# A helical minibinder for an Arm DNA-binding domain

The target is an Arm DNA-binding domain-containing protein from Bacteroidales. Its site spans several helices, neighboring strands and adjoining loops, and faces a three-helix minibinder. Structures and binding changes alike come from computational prediction, with nothing measured in the lab.

Target sequence: MSRSTFKVLFYVNGSKEKDGIVPIMGRVTINGTVSQFSCKQSIPKTLWDVKGNKAKGKGKEARDINLVLDNIKAQIIKHYQRISDREAFVTAEMLRNAYWKSHSTLTLLAKQDLPTLAII

Starting binder: DEFAEGVAILLDAAEKDPSPEMLLHLKIMLIIMEMYLQEKAAKGLEGSEKVAEYKRAADEYDKRFDEIQARYKAAQQ

Predicted starting complex, target first:
């Protein structure tokens, strides 16, 4: 169970600032391999808590952004933990397969169901 | 590949009727595709035909998602 190489962190890319808005990035470490990704989320630079790695304040915008980030992190951790309970070694391919297994039925229903999407 | 096909299905659905929940689901799937590709690159496999094809799909899906999200945000105004 003790796998000290797993963590997920969020940060902003200050070099891509436009009109005071910066994109939020994520970094995950799995067994010593580091992956960086776009969270597909932007934030006013002044709203970012650099030391807390999240949006700061009590406003709606900060709470909405933190909810998106929390959901991303929760999904990655959930599937990491499920795999690590049964395997000594966790890979990104295993995470991909586990996520698909959890969500494939709802995705296929969206293909077949024109008026309503069950994944909402 | 079933995962990549799943992303395409959700992109098609989101182009017609997006929602915050669907966009979040797509964000997570795109992140997972990115992690997969970086893992393959770390193992020296980025040049294989299967990985190169997967990367082309991921790049296309990233572009489609950005357009959908931009339209969704504009519609919220």
């Amino acid at each position: 169970m003790s796998r000290s190489t797993f963590k997920v962190l969020f940060y902003v890319n200050g070099s891509k600032e436009k009109d005071g808005i910066v994109p939020i990035m994520g970094r995950v470490t799995i067994n010593g391999t580091v992956s960086q990704f776009s969270c597909k989320q932007s934030i006013p630079k002044t709203l970012w808590d650099v030391k807390g790695n999240k949006a700061k304040g009590k406003g709606k915008e900060a709470r909405d952004i933190n909810l998106v980030l929390d959901n991303i992190k929760a999904q990655i951790i959930k599937h990491y933990q499920r795999i690590s309970d049964r395997e000594a070694f966790v890979t990104a391919e295993m995470l991909r397969n586990a996520y698909w297994k959890s969500h494939s039925t709802l995705t296929l229903l969206a293909k077949q169901d024109l008026p309503t999407l069950a994944i909402i | 590949d079933e995962f990549a096909e799943g992303v395409a299905i959700l992109l098609d659905a989101a182009e017609k009727d997006p929602s915050p929940e669907m966009l979040l689901h797509l964000k997570i799937m795109l992140i997972i595709m990115e992690m997969y590709l970086q893992e393959k690159a770390a193992k020296g496999l980025e040049g294989s035909e299967k990985v190169a094809e997967y990367k082309r799909a991921a790049d296309e899906y990233d572009k489609r998602f950005d357009e959908i999200q931009a339209r969704y945000k504009a519609a919220q105004q």

Each mutant is compared with the template, the best design so far. Target residues are labeled as such; all others are the binder's.

## The N-terminus and the central helix

The first mutant is p.Glu2Pro/p.Phe3Lys. Glu2 hydrogen-bonds to target Trp100, and Phe3 rests against target Arg96, Tyr99 and Trp100. It is predicted to bind far worse, with no reliable placement. Losing the hydrogen bond, or trading an aromatic ring for a positive charge near an arginine, could each contribute.

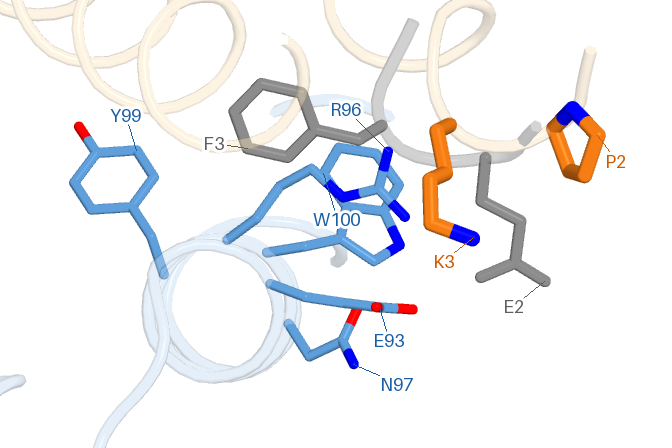
p.Glu2Pro/p.Phe3Lys overlaid on the template near target Arg96, Tyr99 and Trp100, with old side chains gray, new ones orange and target residues blue. Only one of the repeated predictions is pictured each time, with dashes for its possible hydrogen bonds; some don't hold up in repeat predictions, and the text doesn't count them.

In p.Gln38Asp/p.Lys73Arg, the original Gln38 touches target Ser35 and hydrogen-bonds to the target Gln36 backbone, while Lys73 has no stable partner. The calculation favors the pair, which enters the template. Asp38 hydrogen-bonds to target Ser35, and Arg73 to the target Lys40 backbone. Either bond may supply the gain.

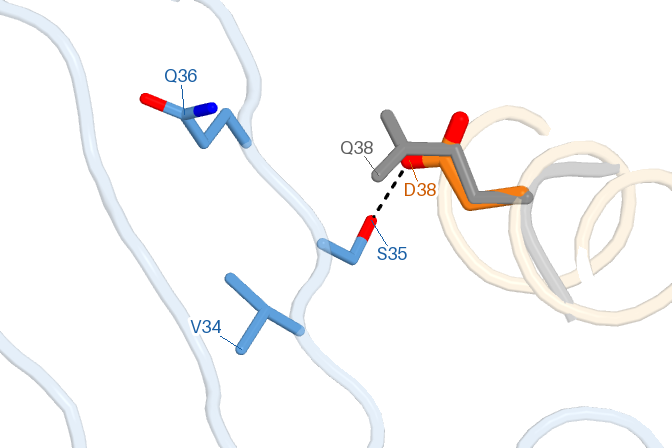
p.Gln38Asp beside target Val34, Ser35 and Gln36.

Leu24 lies against target Asn71, and Tyr36 against target Glu93 and Arg96. With p.Leu24Glu/p.Tyr36His, predicted binding is essentially unchanged, and the template stays. Glu24 hydrogen-bonds to target Asn71 and His36 to target Arg96, perhaps offsetting losses that include Lys40's salt bridge to target Glu93.

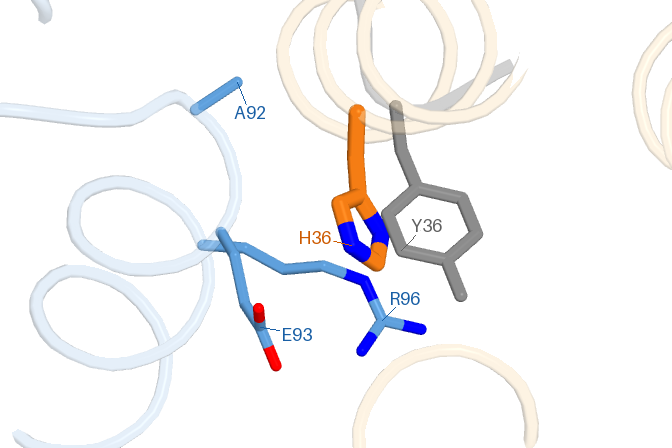
p.Tyr36His beside target Ala92, Glu93 and Arg96.

The swap p.Glu34Lys reverses a charge that only grazes target Ser35, Gln36 and Phe37. It is strongly disfavored by the calculation, which finds no dependable pose. Such light contacts do not explain the drop.

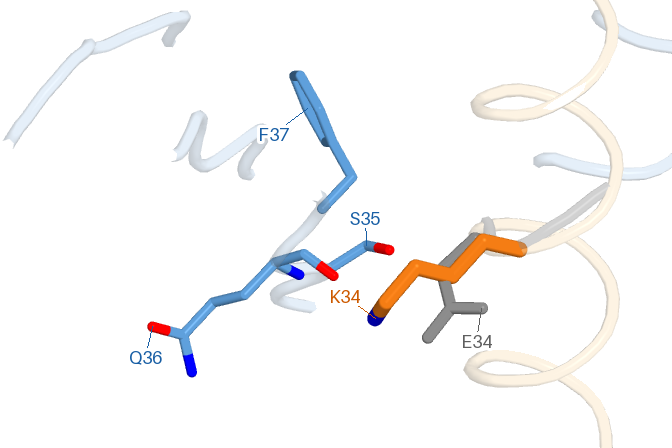
p.Glu34Lys overlaid on the template near target Ser35, Gln36 and Phe37.

## Around the target's loops

Next is p.Met29Ile/p.Glu39Ile/p.Asp62Lys. Met29 contacts target Tyr99 and Trp100, Glu39 touches target Thr91 and hydrogen-bonds to the target Ala92 backbone, and Asp62 forms a salt bridge with target Lys40. Predicted binding is far worse, and the pose uncertain. Isoleucine's side chain cannot hydrogen-bond and Lys62 would face a like charge, but neither effect is isolated.

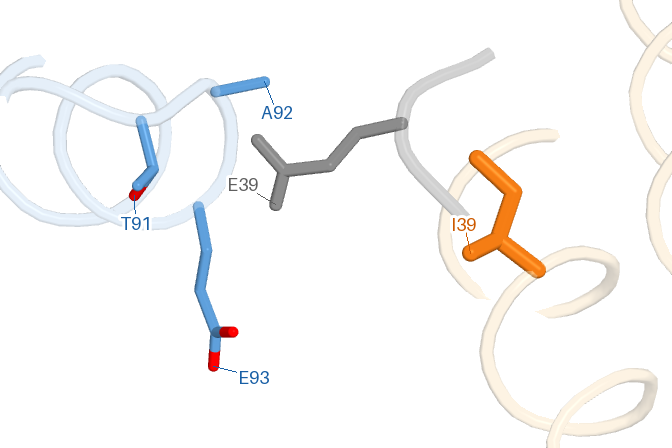
p.Glu39Ile overlaid on the template near target Thr91, Ala92 and Glu93.

The mutant p.Phe3Ile/p.Glu39Tyr/p.Phe65Trp revisits Phe3 by target Trp100 and Glu39 by target Ala92, and alters Phe65, which leans on target Lys40. It is predicted to impair binding severely, leaving no credible complex. Tyrosine may fit poorly where glutamate meets the backbone, though the other swaps could be responsible.

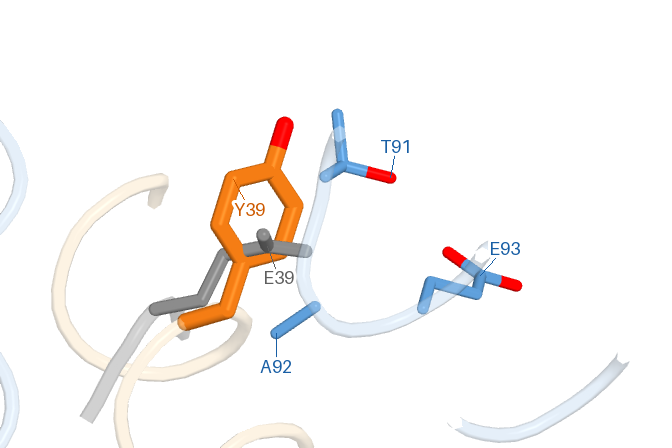
p.Glu39Tyr overlaid on the template near target Thr91, Ala92 and Glu93.

The binder's own Lys40 pairs with target Glu93, and p.Lys40Glu flips its charge. The mutant is predicted to bind worse. Glu40 finds no lasting partner, plausibly because an acid is repelled by the target's glutamate.

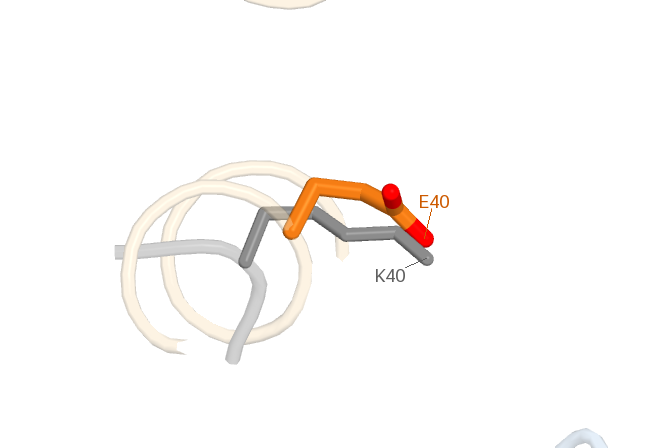
p.Lys40Glu, with the old binder overlaid on the new pose and no target residue near enough to draw.

## The target's helical face and its rim

In p.Phe3Leu/p.Leu10Tyr/p.Ile31Val, the outgoing residues are Phe3 at target Arg96, Tyr99 and Trp100, Leu10 at target Thr107, and Ile31 at target Phe37 and Ile72. The calculation disfavors it heavily. Tyr10 gains hydrogen bonds to target Thr107, but Leu3 misses target Tyr99 and Val31 misses target Ile72. Thinner hydrophobic packing may outweigh the new bonds.

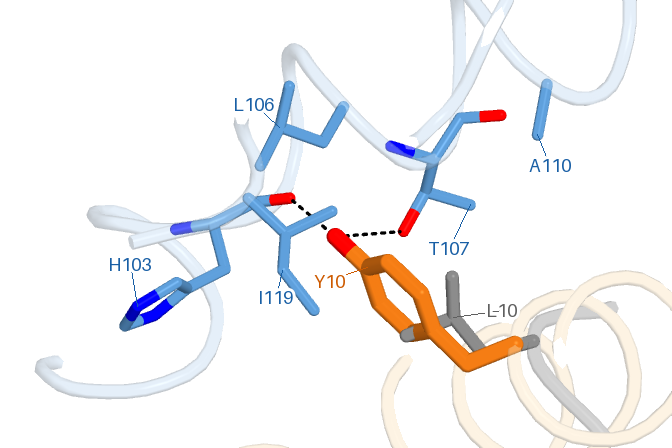
p.Leu10Tyr among target His103, Leu106, Thr107 and Ala110.

Lys27 sits against target Cys39 and Lys40. The swap p.Lys27Leu is predicted to improve binding and joins the template. Leu27 keeps the same partners, so the likely benefit is nonpolar packing without a positive charge beside the target's lysine.

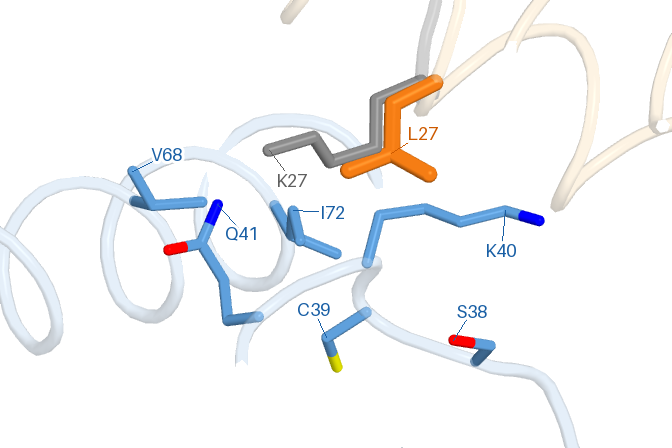
p.Lys27Leu near target Cys39, Lys40, Val68 and Ile72.

Then comes p.His25Asn/p.Leu27Phe/p.Arg73Gln. His25 hydrogen-bonds to target Tyr99 and touches target His103 and Leu106; Leu27 and Arg73 both meet target Lys40. This mutant is predicted to bind worse. Phe27 additionally reaches target Phe37 and Ile72, but Asn25 keeps only the hydrogen bond and Gln73 disengages. Those losses, or crowding by the ring, could explain it.

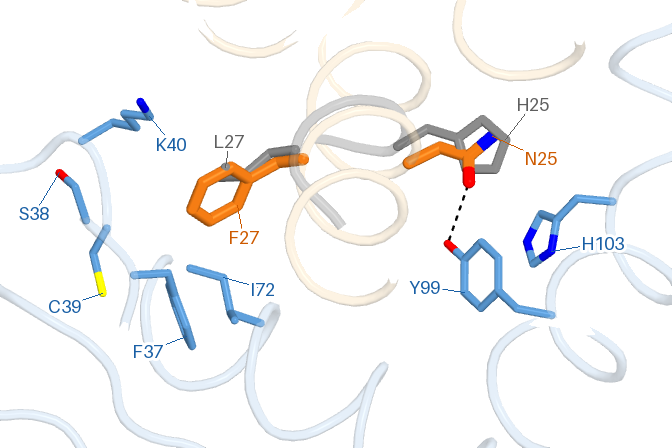
p.His25Asn and p.Leu27Phe with target Phe37, Lys40, Ile72, Tyr99 and His103.

For p.Gly6Gln/p.Ile28Leu/p.Asp38Gln, Gly6 skims target Trp100 and Thr107, Ile28 nestles against target Ile72, Gln75 and Tyr99, and Asp38 hydrogen-bonds to target Ser35. Predicted binding falls sharply, with no trustworthy pose. The starting design docks with Gln38, so added bulk at 6 or altered branching at 28 seems more suspect.

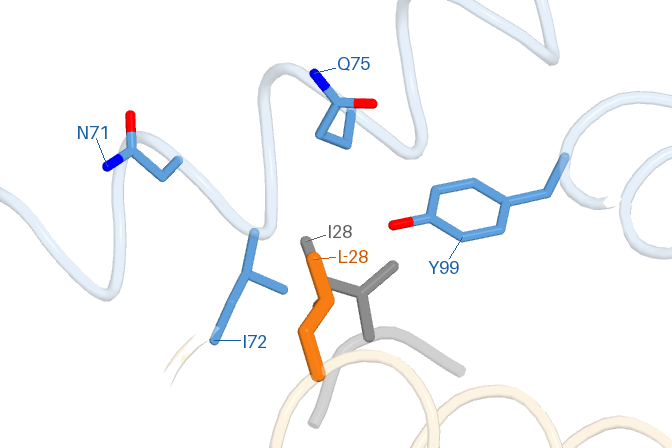
p.Ile28Leu overlaid on the template near target Ile72, Gln75 and Tyr99.

The swap p.Leu24Phe enlarges the residue touching target Asn71. It is predicted to bind much worse, and its placement is unresolved. A rigid ring may not fit where leucine, and earlier glutamate, could be accommodated.

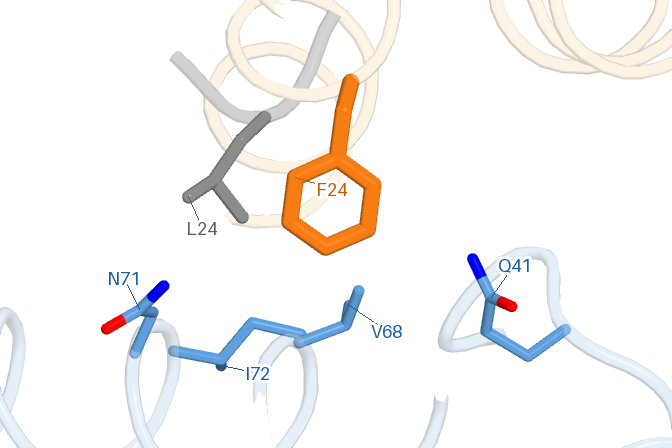
p.Leu24Phe overlaid on the template near target Val68, Asn71 and Ile72.

The mutant p.Glu2Gln/p.Leu10Phe/p.Glu39Ala replaces Glu2 at target Trp100, Leu10 at target Thr107, and Glu39, now hydrogen-bonded to the backbone of target Ala92 and Glu93. It is strongly disfavored and yields no convincing pose. Alanine cannot make those backbone bonds, one possible cause among the swaps.

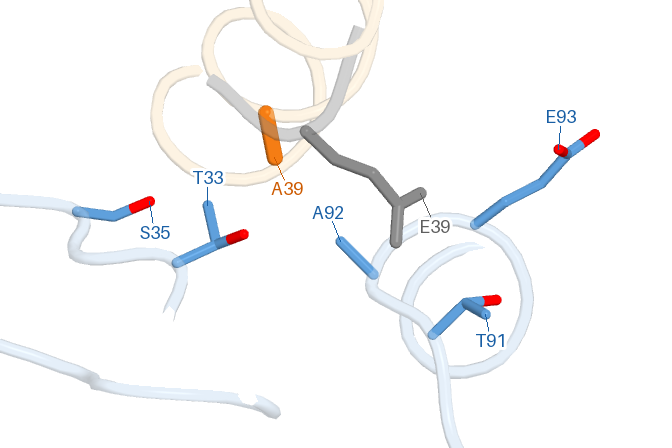
p.Glu39Ala overlaid on the template near target Thr91, Ala92 and Glu93.

## The middle of the interface and its flanks

In p.Ile32Phe/p.Glu34Lys/p.Lys40Met, Ile32 starts against target Arg96 and Tyr99, Glu34 brushes target Ser35 and Gln36, and Lys40 pairs with target Glu93. The mutant is predicted to bind better and becomes the template. Phe32 extends to target Ile76 and Leu95, Lys34 hydrogen-bonds to the target Gln36 backbone, and Met40 makes no steady contact. Fuller hydrophobic packing is a plausible reason, though not isolated. Lys34 alone was strongly disfavored on an earlier template, so its effect appears to depend on context.

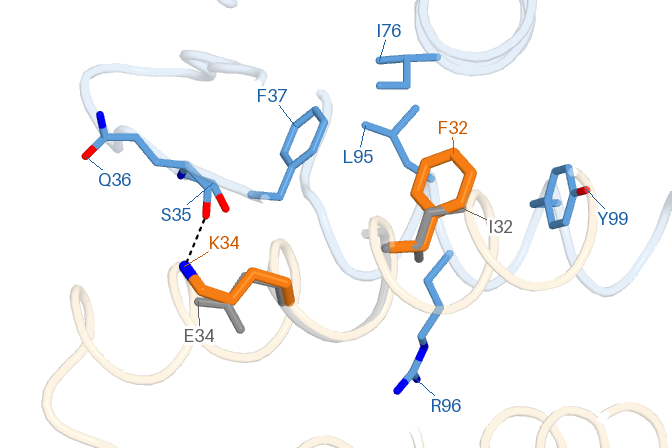
p.Ile32Phe and p.Glu34Lys with target Gln36, Ile76, Leu95, Arg96 and Tyr99.

With p.Leu10Ser/p.Phe32Glu, polar residues replace Leu10 at target Thr107 and the newly placed Phe32 ring. The pair is predicted to impair binding greatly, and no pose is secure. Burying a charge beside target Ile76 and Leu95 would probably be costly, and Ser10 may add to the loss.

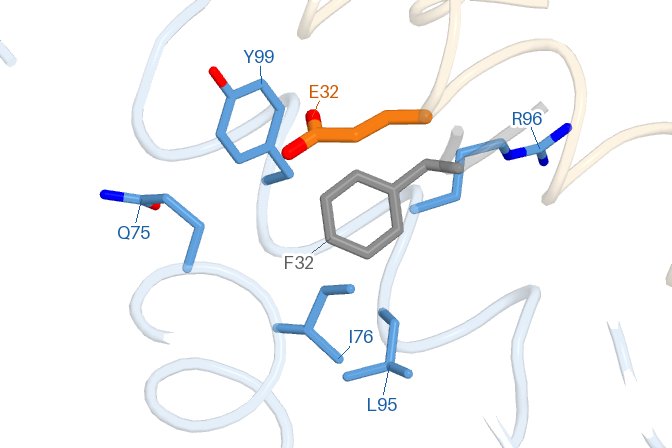
p.Phe32Glu overlaid on the template near target Ile76, Leu95, Arg96 and Tyr99.

The mutant p.Ile9Ser/p.Leu10Gln/p.Phe65Glu alters Ile9 at target Thr107, Ala110 and Lys111, Leu10 at target Thr107, and Phe65 at target Lys40. The calculation disfavors it. Glu65 gains a salt bridge to target Lys40, but Ser9 loses contact, Gln10 only skirts target Ser104, and Glu2 leaves target Trp100. Loosening the first helix likely costs more than the bridge returns.

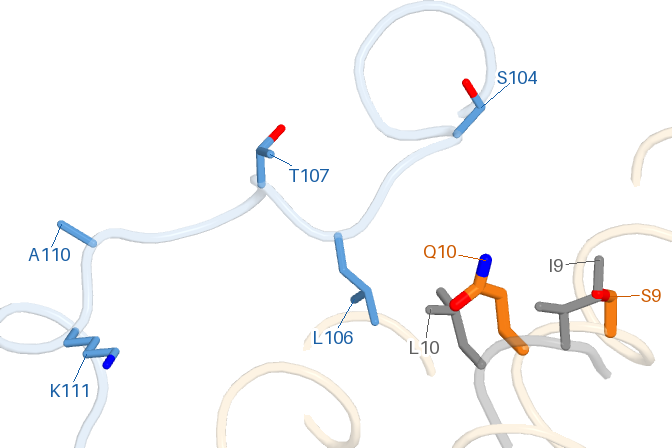
p.Ile9Ser and p.Leu10Gln near target Ser104, Thr107, Ala110 and Lys111.

Leu24 touches target Asn71, and Asp62 pairs with target Lys40. Changing both, p.Leu24Glu/p.Asp62Ile is predicted to bind far worse, without a settled pose. Glu24 appeared earlier in a neutral mutant, which points tentatively to the removed Asp62 salt bridge.

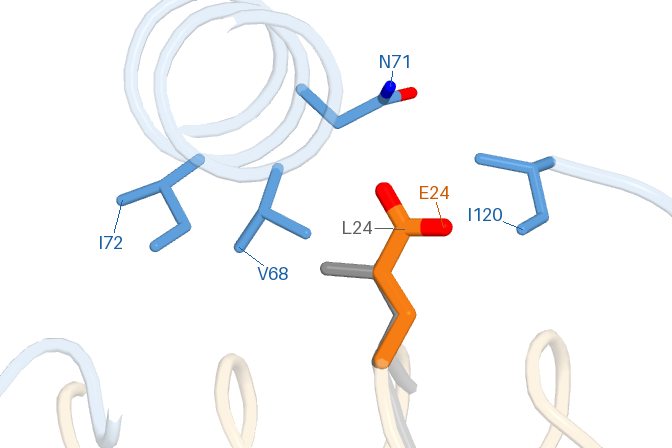
p.Leu24Glu overlaid on the template near target Val68, Asn71 and Ile72.

In p.Leu27Phe/p.Glu39Lys, the swaps replace Leu27 at target Cys39 and Lys40 and the backbone-binding Glu39. The mutant is heavily disfavored. Phe27 reaches target Ile72 while Ile28 and Ile31 lose it, and Lys39 only grazes target Thr33 and Ala92. The ring may displace its neighbors, and the lost backbone bonds may matter more than relieving repulsion from target Glu93.

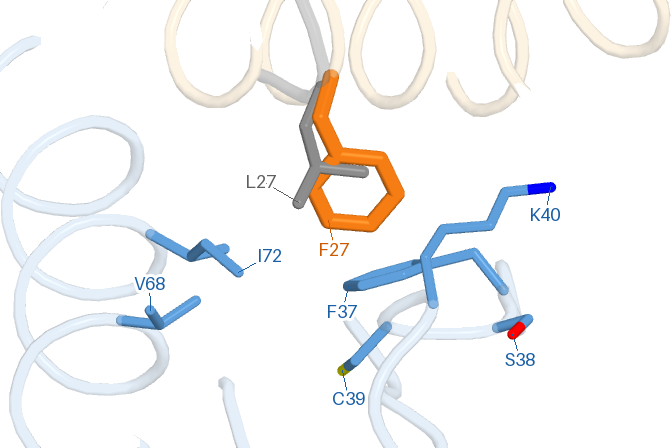
p.Leu27Phe among target Phe37, Cys39, Lys40 and Ile72.

## What the predictions favor

The best design carries p.Lys27Leu/p.Ile32Phe/p.Glu34Lys/p.Gln38Asp/p.Lys40Met/p.Lys73Arg. It is predicted to bind far better than the start, with a confidently modelled interface.

Final binder: DEFAEGVAILLDAAEKDPSPEMLLHLLIMLIFMKMYLDEMAAKGLEGSEKVAEYKRAADEYDKRFDEIQARYRAAQQ

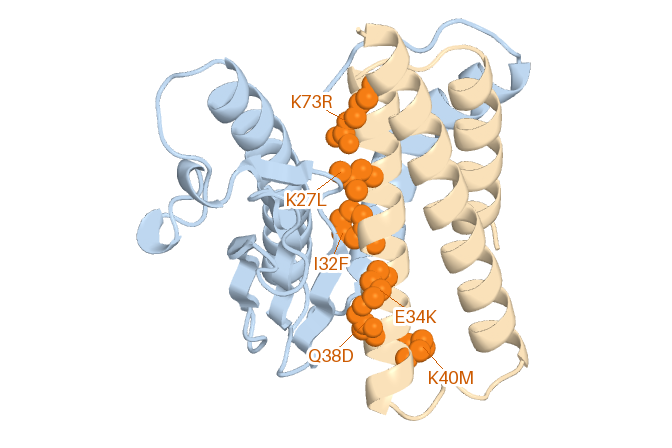
The final complex, with the target pale blue, the binder pale orange and side chains differing from the start as orange spheres.

The predictions favor a hydrophobic central helix: leucine at 27, Ile28 and Ile31 against target Ile72, Met29 against target Tyr99 and Trp100, and an aromatic ring at 32 reaching target Ile76 and Leu95. On the first helix, they favor keeping Glu2 and Phe3 by target Trp100 and aliphatic residues at 9 and 10.

Around this core, the favored polar groups are His25 at target Tyr99, Asp38 at target Ser35, Glu39 at the backbone of target Ala92 and Glu93, and Asp62 and Arg73 at target Lys40.

The calculations argue against phenylalanine at 24 or 27, acids at 32 or 40, and replacing Phe3, Glu39 or Asp62. Of these, only Phe24 and Glu40 are tested alone; the other cautions are inferred from combined swaps.